The target is profilin.

Target sequence: MSWQAYVDSSLVGTGHIEKAAIISAAGDSEWATSAGFKLEPTEMKAIADILSDASGARDRAYSEGLYIAKQRYVMANADENTIYARHGRSGICIAKSQQAILVGLHNEGQIAGNASAAIGALVDYLKPLGY

Starting binder sequence: SKAKMEKLGKEILAELKRLAKTTKDPKKKKGVNNAIIANIIGVRLHMAGTMPPRGLAASTARAVMKPLKKVLSKKEHDKIARMLSKLQKEAASQ

Predicted complex (target, then binder):
């Protein structure tokens, strides 16, 4: 199975997401990402910690921001399955499946609601397969 | 066949786009737009060949119908459900 095809075709190819990455649910392994969209190890772990709310990670994210590919985003919302953050009119939509975390960046010409719908739909396709 | 699955997926997309175009209800428009996005992803996953057709068709039916709950008339719901059932039936015959 090609995780890169999910990033390139099923997320970016929808036109609603500029760049995307798929990482392990533990936040410790990059499975695929768009060119120029590199998540640092500390960034991936922060995502996983925010979703699980480990050691006050959500409060720290609201206070300090969420860093994705070295860009700071202001937290808008988070729960055990999703994170939304923004930087001006661009933003980050994150959703967790069973084994993976999907990260999507939308630009100023894209709509956050459509980006989040694309991310959520791919999670819905992955979960019945055990991913 | 793969071509028949793609054709059925595109027919579902066309009907969803018609519903989005003809409604003025913002809640229905949003639900149908989300269903369109889910259907597009399903077709792209099918064309990529990365998932078994039967499982993918079942996932497509669920992903498309989820945002349509409580926003379609019975007639509209039954039409989309029949189209999704046809997709699943074709997948099962592979």
């Amino acid at each position: 199975m090609s995780w890169q095809a999910y990033v390139d075709s099923s997320l970016v190819g929808t036109g609603h997401i500029e760049k995307a990455a798929i990482i392990s649910a533990a936040g410790d392994s990059e499975w695929a990402t768009s060119a120029g969209f590199k998540l640092e190890p500390t960034e991936m772990k922060a995502i996983a910690d925010i979703l699980s709310d480990a050691s006050g990670a959500r409060d720290r994210a609201y206070s300090e921001g969420l860093y994705i590919a070295k860009q700071r985003y202001v937290m808008a919302n988070a729960d055990e399955n999703t994170i939304y953050a923004r930087h001006g009119r661009s933003g980050i939509c994150i959703a967790k499946s069973q084994q993976a975390i999907l990260v999507g960046l939308h630009n100023e010409g894209q709509i956050a609601g459509n980006a989040s719908a694309a991310i959520g739909a791919l999670v819905d396709y992955l979960k019945p397969l055990g991913y | 066949s793969k071509a028949k699955m793609e054709k059925l997926g595109k027919e579902i997309l066309a009907e969803l786009k018609r519903l989005a175009k003809t409604t003025k209800d913002p809640k229905k428009k949003k639900g149908v737009n989300n269903a369109i996005i889910a259907n597009i992803i399903g077709v792209r996953l099918h064309m990529a060949g990365t998932m078994p057709p039967r499982g993918l068709a079942a996932s497509t039916a669920r992903a498309v119908m989820k945002p349509l709950k409580k926003v379609l008339s019975k007639k509209e719901h039954d039409k989309i459900a029949r189209m999704l059932s046809k997709l699943q039936k074709e997948a099962a015959s592979q």

All structures and binding effects described here are computed predictions, not measurements.

With the starting binder as the baseline, what does Leu56Phe do in its third helix?

Prediction: Predicted affinity decreases sharply. Leu56 rests against the target's Tyr125, whereas the mutant cannot be placed on profilin with confidence. Both side chains are hydrophobic, so the difficulty may be the shape of the larger, rigid ring.

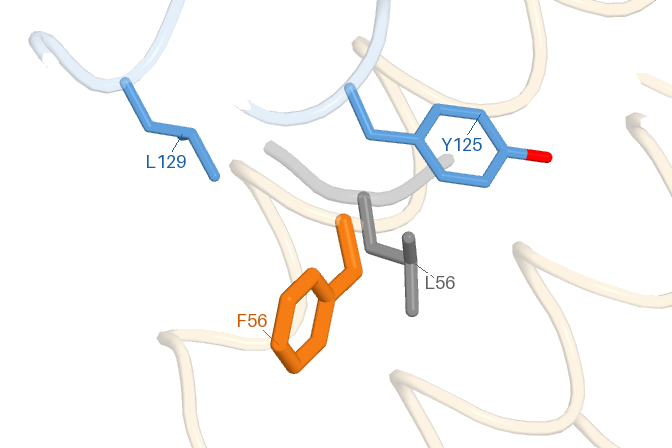
Leu56Phe is shown with the old side chain in gray, the new one in orange, and the target's Tyr125 and Leu129 in blue. Here and below, any dashes link polar atoms that lie close in one sampled model; only those that persist from model to model count as bonds in the text.

What happens with Ala63Val, further along the same helix?

Prediction: There is a large decrease in predicted affinity. Ala63 also touches profilin's Tyr125, and with valine no reliable binding arrangement emerges. The edit adds only two methyl groups, and the contacts do not explain why this baseline takes it so poorly.

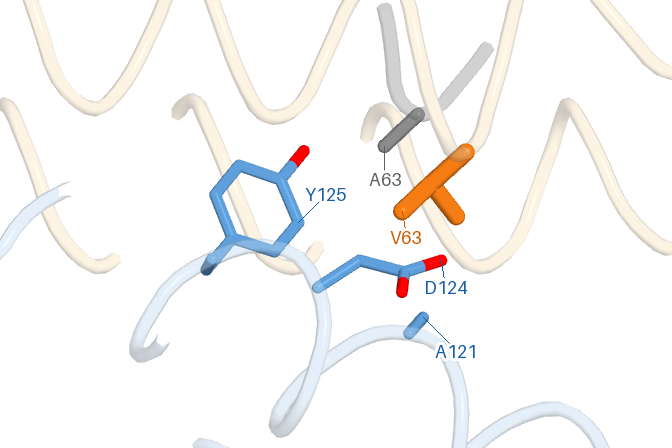
Ala63Val, overlaid on the baseline's pose, appears with the target's Ala121, Asp124 and Tyr125.

How does the binder respond to Met51Tyr, in the loop between its second and third helices?

Prediction: Predicted affinity decreases. Met51 lies against the target's Tyr6, Tyr125 and Leu129, but the mutant's placement is uncertain. Flexible methionine probably adapts to this hydrophobic patch more easily than a flat ring does.

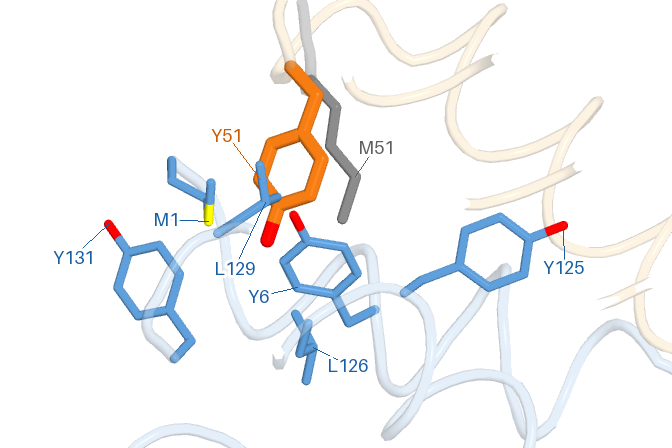
Met51Tyr is superimposed on the baseline's pose, near target residues including Tyr6, Tyr125 and Leu129.

What if Leu56Arg brings a charge into the third helix?

Prediction: Predicted affinity decreases steeply. Leucine offers the target's Tyr125 a compact nonpolar surface, and the arginine mutant has no dependable pose. Taken with the phenylalanine result, this suggests that both size and nonpolar character matter here.

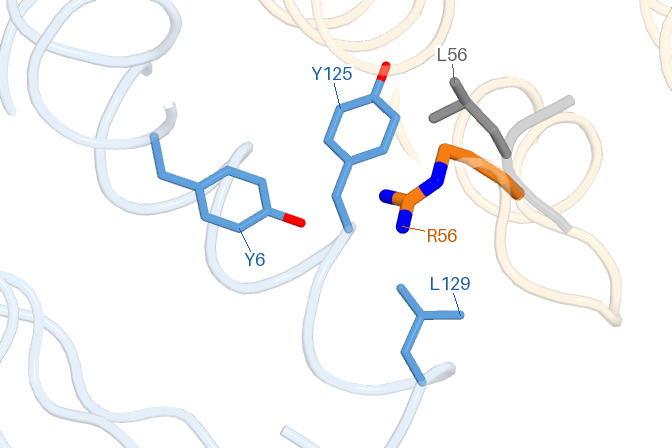
Leu56Arg, laid over the baseline's pose, is shown with profilin's Tyr6, Tyr125 and Leu129.

One helical turn onward, what comes of Ser59Tyr?

Prediction: A large decrease in predicted affinity follows. The small Ser59 sits against the target's Tyr125, and the mutant yields no convincing complex. Two tyrosines can stack, but there may be too little room for a second ring here.

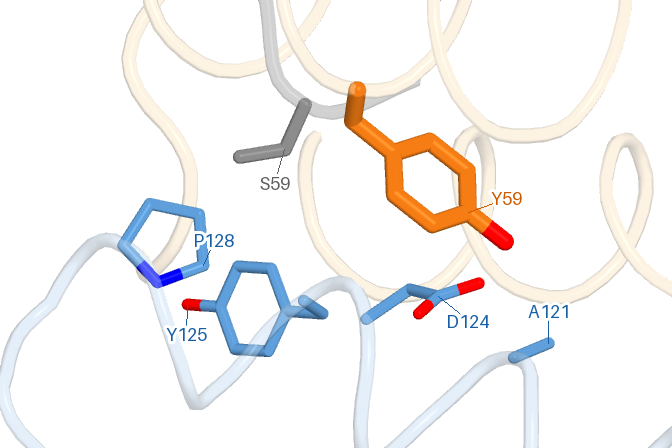
Ser59Tyr appears beside the target's Ala121, Asp124, Tyr125 and Pro128.

Turning to the binder's second helix, what is the effect of Asn34Ile?

Prediction: Predicted affinity decreases. Asn34 only grazes profilin's Ala117. Isoleucine might seem a natural partner for that methyl group, yet the mutant's position on the target is unresolved, and so faint an original contact offers little explanation.

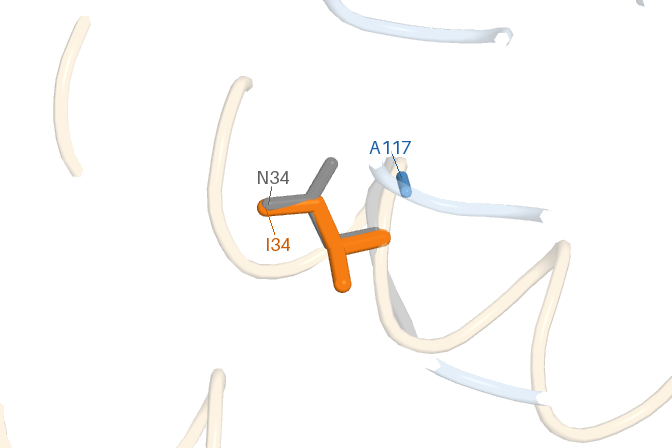
Asn34Ile is overlaid on the baseline's pose next to the target's Ala117.

Back in the loop, how does Met51Lys fare?

Prediction: Predicted affinity decreases greatly. No trustworthy arrangement replaces methionine's contacts with the target's Tyr6, Tyr125 and Leu129. Lysine is similarly long and flexible, which points to its charge as the likely problem, since taking a charge out of water is costly.

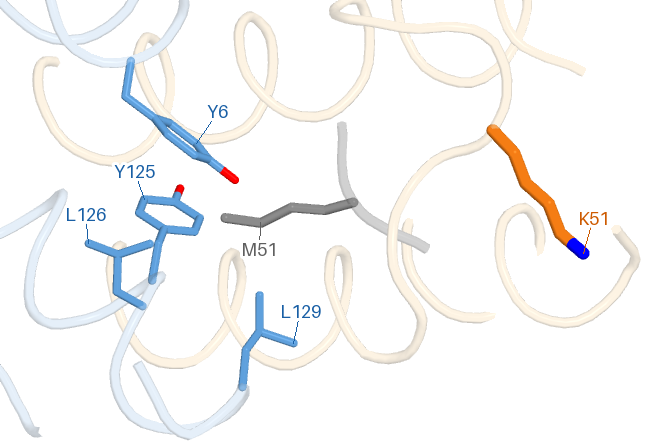
Met51Lys, placed on the baseline's pose, is drawn with profilin's Tyr6, Tyr125, Leu126 and Leu129.

What does Lys66Tyr do in the third helix?

Prediction: It brings a steep decrease in predicted affinity. Lys66 forms a salt bridge with the target's Asp124, and the mutant lacks a well-defined binding mode. Neutral tyrosine cannot supply that charge pairing, which plausibly accounts for the loss.

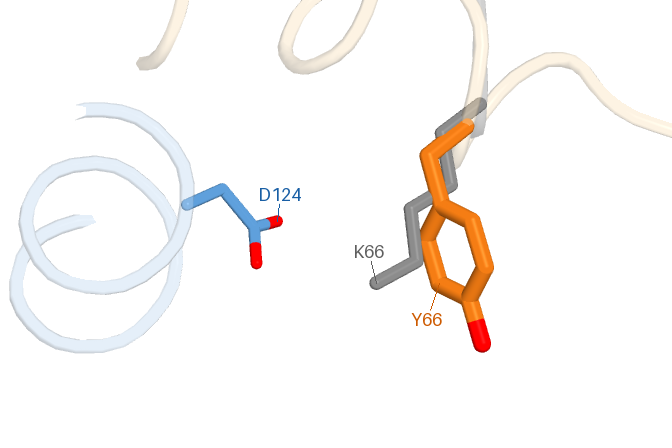
Lys66Tyr is shown with the target's Asp124.

And what of Ile41Tyr, in the second helix?

Prediction: Predicted affinity decreases markedly. Ile41 nestles among profilin's Thr14, Ala118 and Tyr125, linking two target helices, while the mutant cannot be positioned reliably. The space seems suited to a compact hydrophobic group, and tyrosine is longer and has a polar tip.

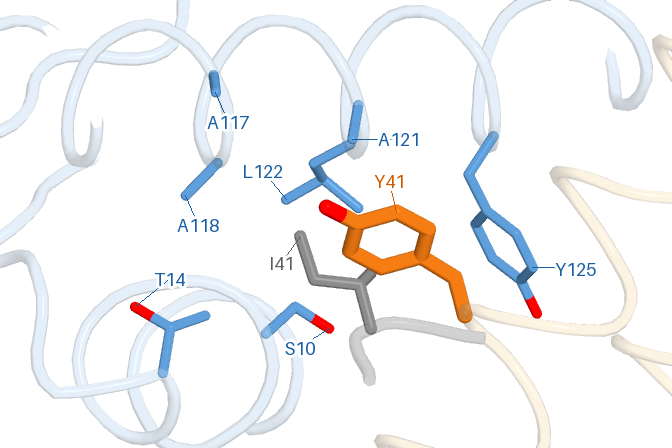
Ile41Tyr appears among target residues including Thr14, Ala118, Leu122 and Tyr125.

A turn earlier in that helix, what follows from Ala38Phe?

Prediction: The mutant shows a decrease in predicted affinity. The backbone of Ala38 hydrogen-bonds to the target's Tyr125, and with phenylalanine the complex becomes uncertain. The same backbone atoms remain available, so a bigger side chain may be preventing the close approach that the bond requires.

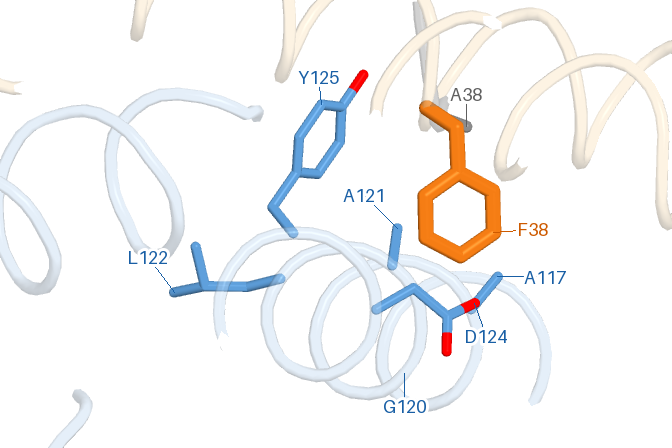
Ala38Phe is superimposed on the baseline's pose, with target residues including Ala117, Ala121 and Tyr125.

How does the second helix take Ile41Arg?

Prediction: Predicted affinity decreases by a wide margin. Isoleucine's fit against the target's Thr14, Ala118 and Tyr125 gives way to no clear pose. Like tyrosine, arginine probably brings too much length and polarity to a mostly nonpolar site.

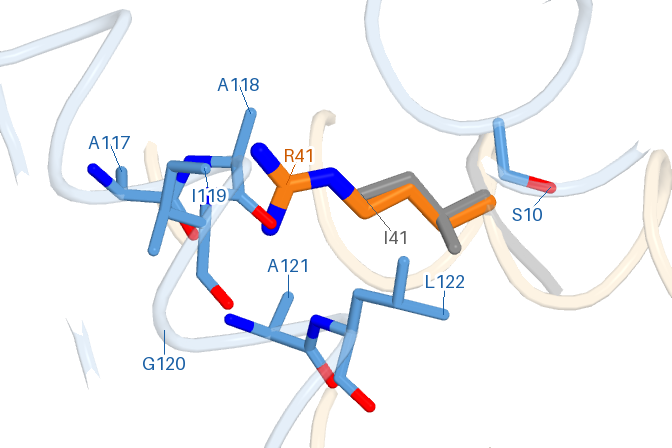
Ile41Arg, laid over the baseline's pose, is shown near target residues including Ser10, Ala118 and Leu122.

What happens with Met47Lys, near the end of the second helix?

Prediction: Predicted affinity increases greatly, and this mutant becomes the baseline. Neither methionine nor lysine keeps a consistent contact with profilin here. Elsewhere, the binder's Arg44 gains a hydrogen bond to the backbone of the target's Ser9. Lysine may suit a water-facing position or help settle the helix, but the contacts do not establish why the gain is so large.

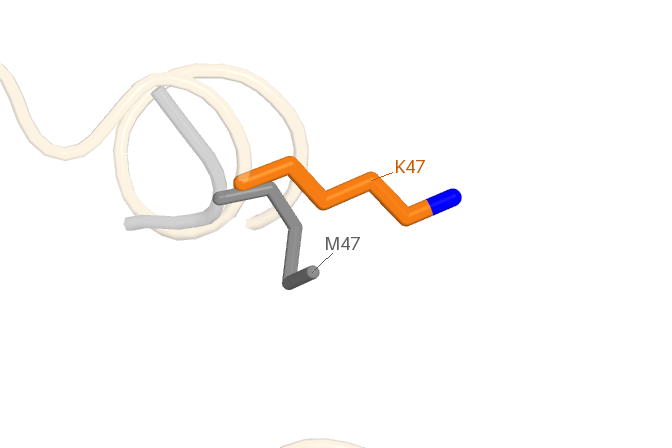
Met47Lys is shown with no target residue near enough to be drawn.

With Lys47 in place, what does Met51Arg do in the loop?

Prediction: Predicted affinity decreases sharply. In the baseline, Met51 still meets the target's Tyr6, Tyr125 and Leu129, while the mutant has no credible placement. Arginine echoes lysine at this position, strengthening the inference that the patch disfavors a positive charge.

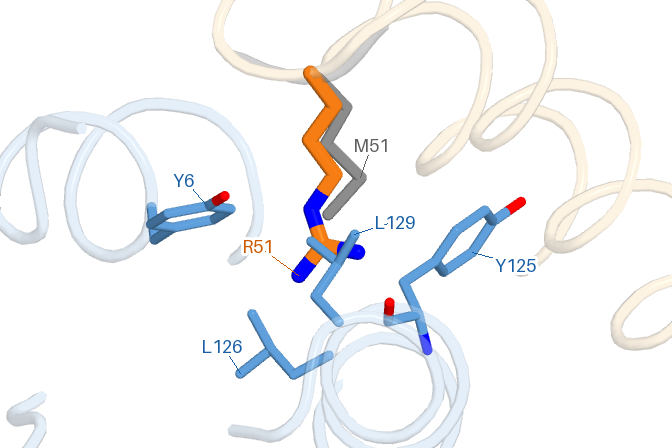
Met51Arg is overlaid on the baseline's pose beside profilin's Tyr6, Tyr125, Leu126 and Leu129.

What about Thr50Leu, next door in the loop?

Prediction: Predicted affinity increases, so Leu50 joins Lys47 in the baseline. Threonine merely brushes the target's Ala5 and Tyr6. Leucine settles against both and adds a hydrogen bond from its backbone to that tyrosine, although the binder's Met51 loses its own contact with the ring. The larger nonpolar side chain probably covers this edge of profilin's first helix well enough to outweigh the loss.

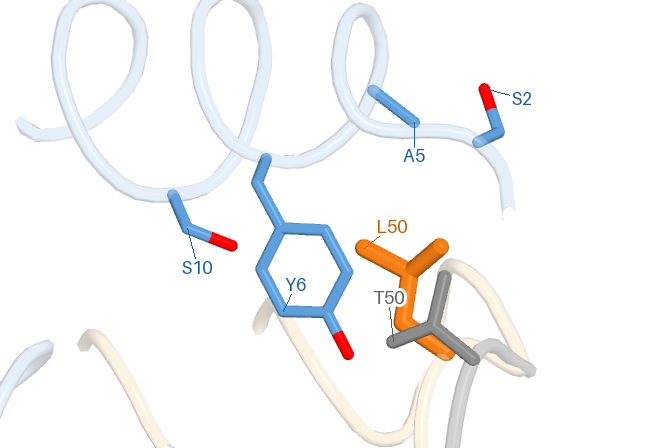
Thr50Leu appears with the target's Ser2, Ala5, Tyr6 and Ser10.

On this baseline, what is the effect of Ala63Val in the third helix?

Prediction: There is an increase in predicted affinity, and Val63 is carried forward. Where alanine touches only the target's Tyr125, valine reaches Ala121 and Asp124 as well. The binder's neighboring Arg62 also gains a hydrogen bond to the backbone of profilin's Asp124 and leans on its Pro128.

The same edit causes a large predicted loss in the starting binder. Lys47 and Leu50 may seat the binder so that valine's extra bulk becomes useful, though these mutants do not show whether one or both are needed.

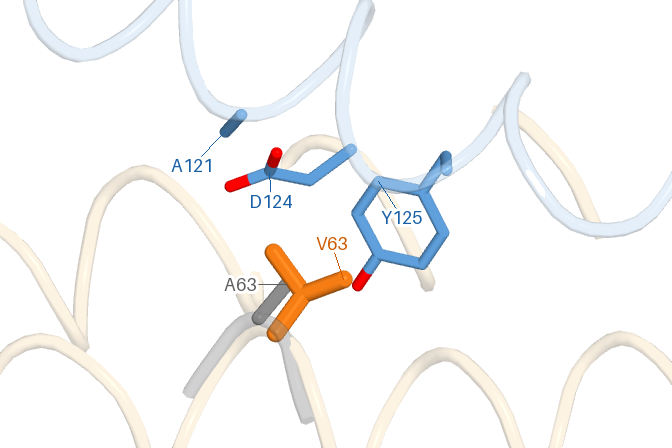
Ala63Val is drawn with the target's Ala121, Asp124 and Tyr125.

What if Met51Gly removes a side chain from the loop?

Prediction: Predicted affinity decreases. Met51 now rests on the target's Leu129, whereas glycine makes no lasting contact. The backbone hydrogen bond from the binder's Leu50 to profilin's Tyr6 also disappears. Methionine thus appears to provide packing of its own while helping to hold a loop that glycine would loosen.

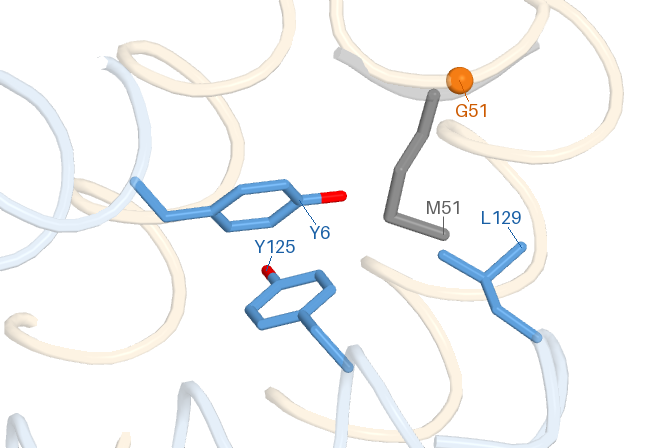
Met51Gly is shown beside profilin's Tyr6, Tyr125 and Leu129.

Returning to the second helix, how does Ala38Ile fare?

Prediction: The decrease in predicted affinity is large. Ala38 retains its backbone hydrogen bond to the target's Tyr125 in the baseline, but the mutant finds no secure pose. As with phenylalanine, crowding is a plausible cause, and isoleucine branches right beside the backbone.

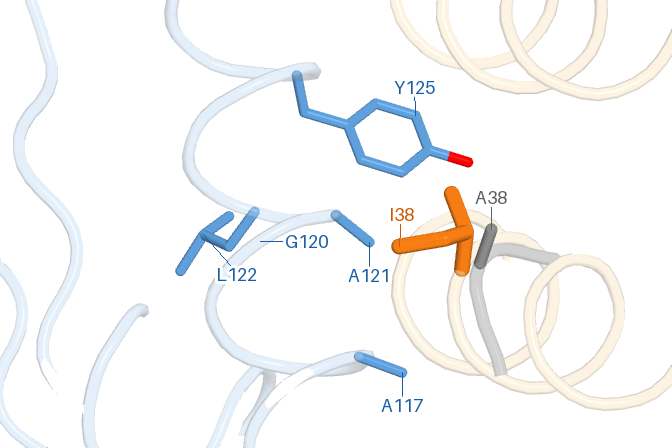
Ala38Ile, superimposed on the baseline's pose, appears with target residues including Ala117, Ala121 and Tyr125.

What does Ile37Leu, an exchange of isomers, do in the same helix?

Prediction: Predicted affinity decreases steeply. Ile37 fits against the target's His16, Asn114, Ala117 and Ala118, and the leucine mutant cannot be placed with any certainty. Size and hydrophobicity hardly change, so the position of the branch probably matters.

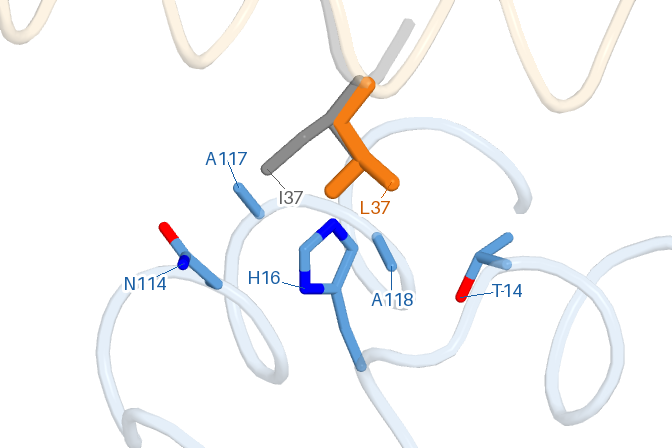
Ile37Leu is overlaid on the baseline's pose with the target's Thr14, His16, Asn114, Ala117 and Ala118.

The best design overall is Met47Lys + Thr50Leu + Ala63Val, with a large increase in predicted affinity over the starting binder and a confidently modelled interface.

Final binder sequence: SKAKMEKLGKEILAELKRLAKTTKDPKKKKGVNNAIIANIIGVRLHKAGLMPPRGLAASTARVVMKPLKKVLSKKEHDKIARMLSKLQKEAASQ

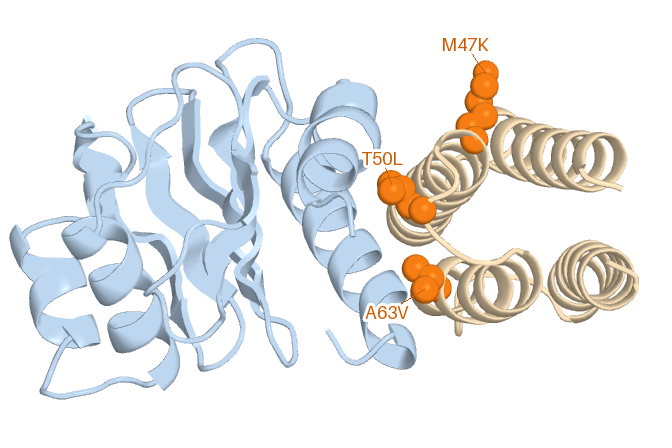
The whole final complex shows profilin in pale blue and the binder in pale orange, with the side chains that differ from the start as orange spheres.

What, then, does profilin want from a binder? The predictions favor a close fit around the target's Tyr125. The binder's Ile41, Leu45, Leu56, Ser59 and Val63 surround it with small or aliphatic side chains, while Thr60 and the backbones of Ala38 and Gly42 provide hydrogen bonds. Valine at position 63 is favored only in the binder that already has Lys47 and Leu50. Nearby, isoleucine is preferred at binder position 37, against the target's His16, Asn114, Ala117 and Ala118.

In the binder's loop, the predictions favor nonpolar side chains, with Leu50 on the target's Ala5 and Tyr6, and Met51 on the target's Leu129. They favor lysine at binder position 66, opposite the target's Asp124 despite its nearby Lys127, and at position 47, outside the contact surface. The binder's Asn33, Arg44 and Arg62 add modelled hydrogen bonds, though no mutant tests them directly.

The changes to avoid in the binder, on these predictions, are added bulk at 38 or 59, a ring or a positive charge at 41, 51 or 56, glycine at 51, isoleucine at 34, tyrosine in place of the salt bridge at 66, and even the seemingly mild switch to leucine at 37.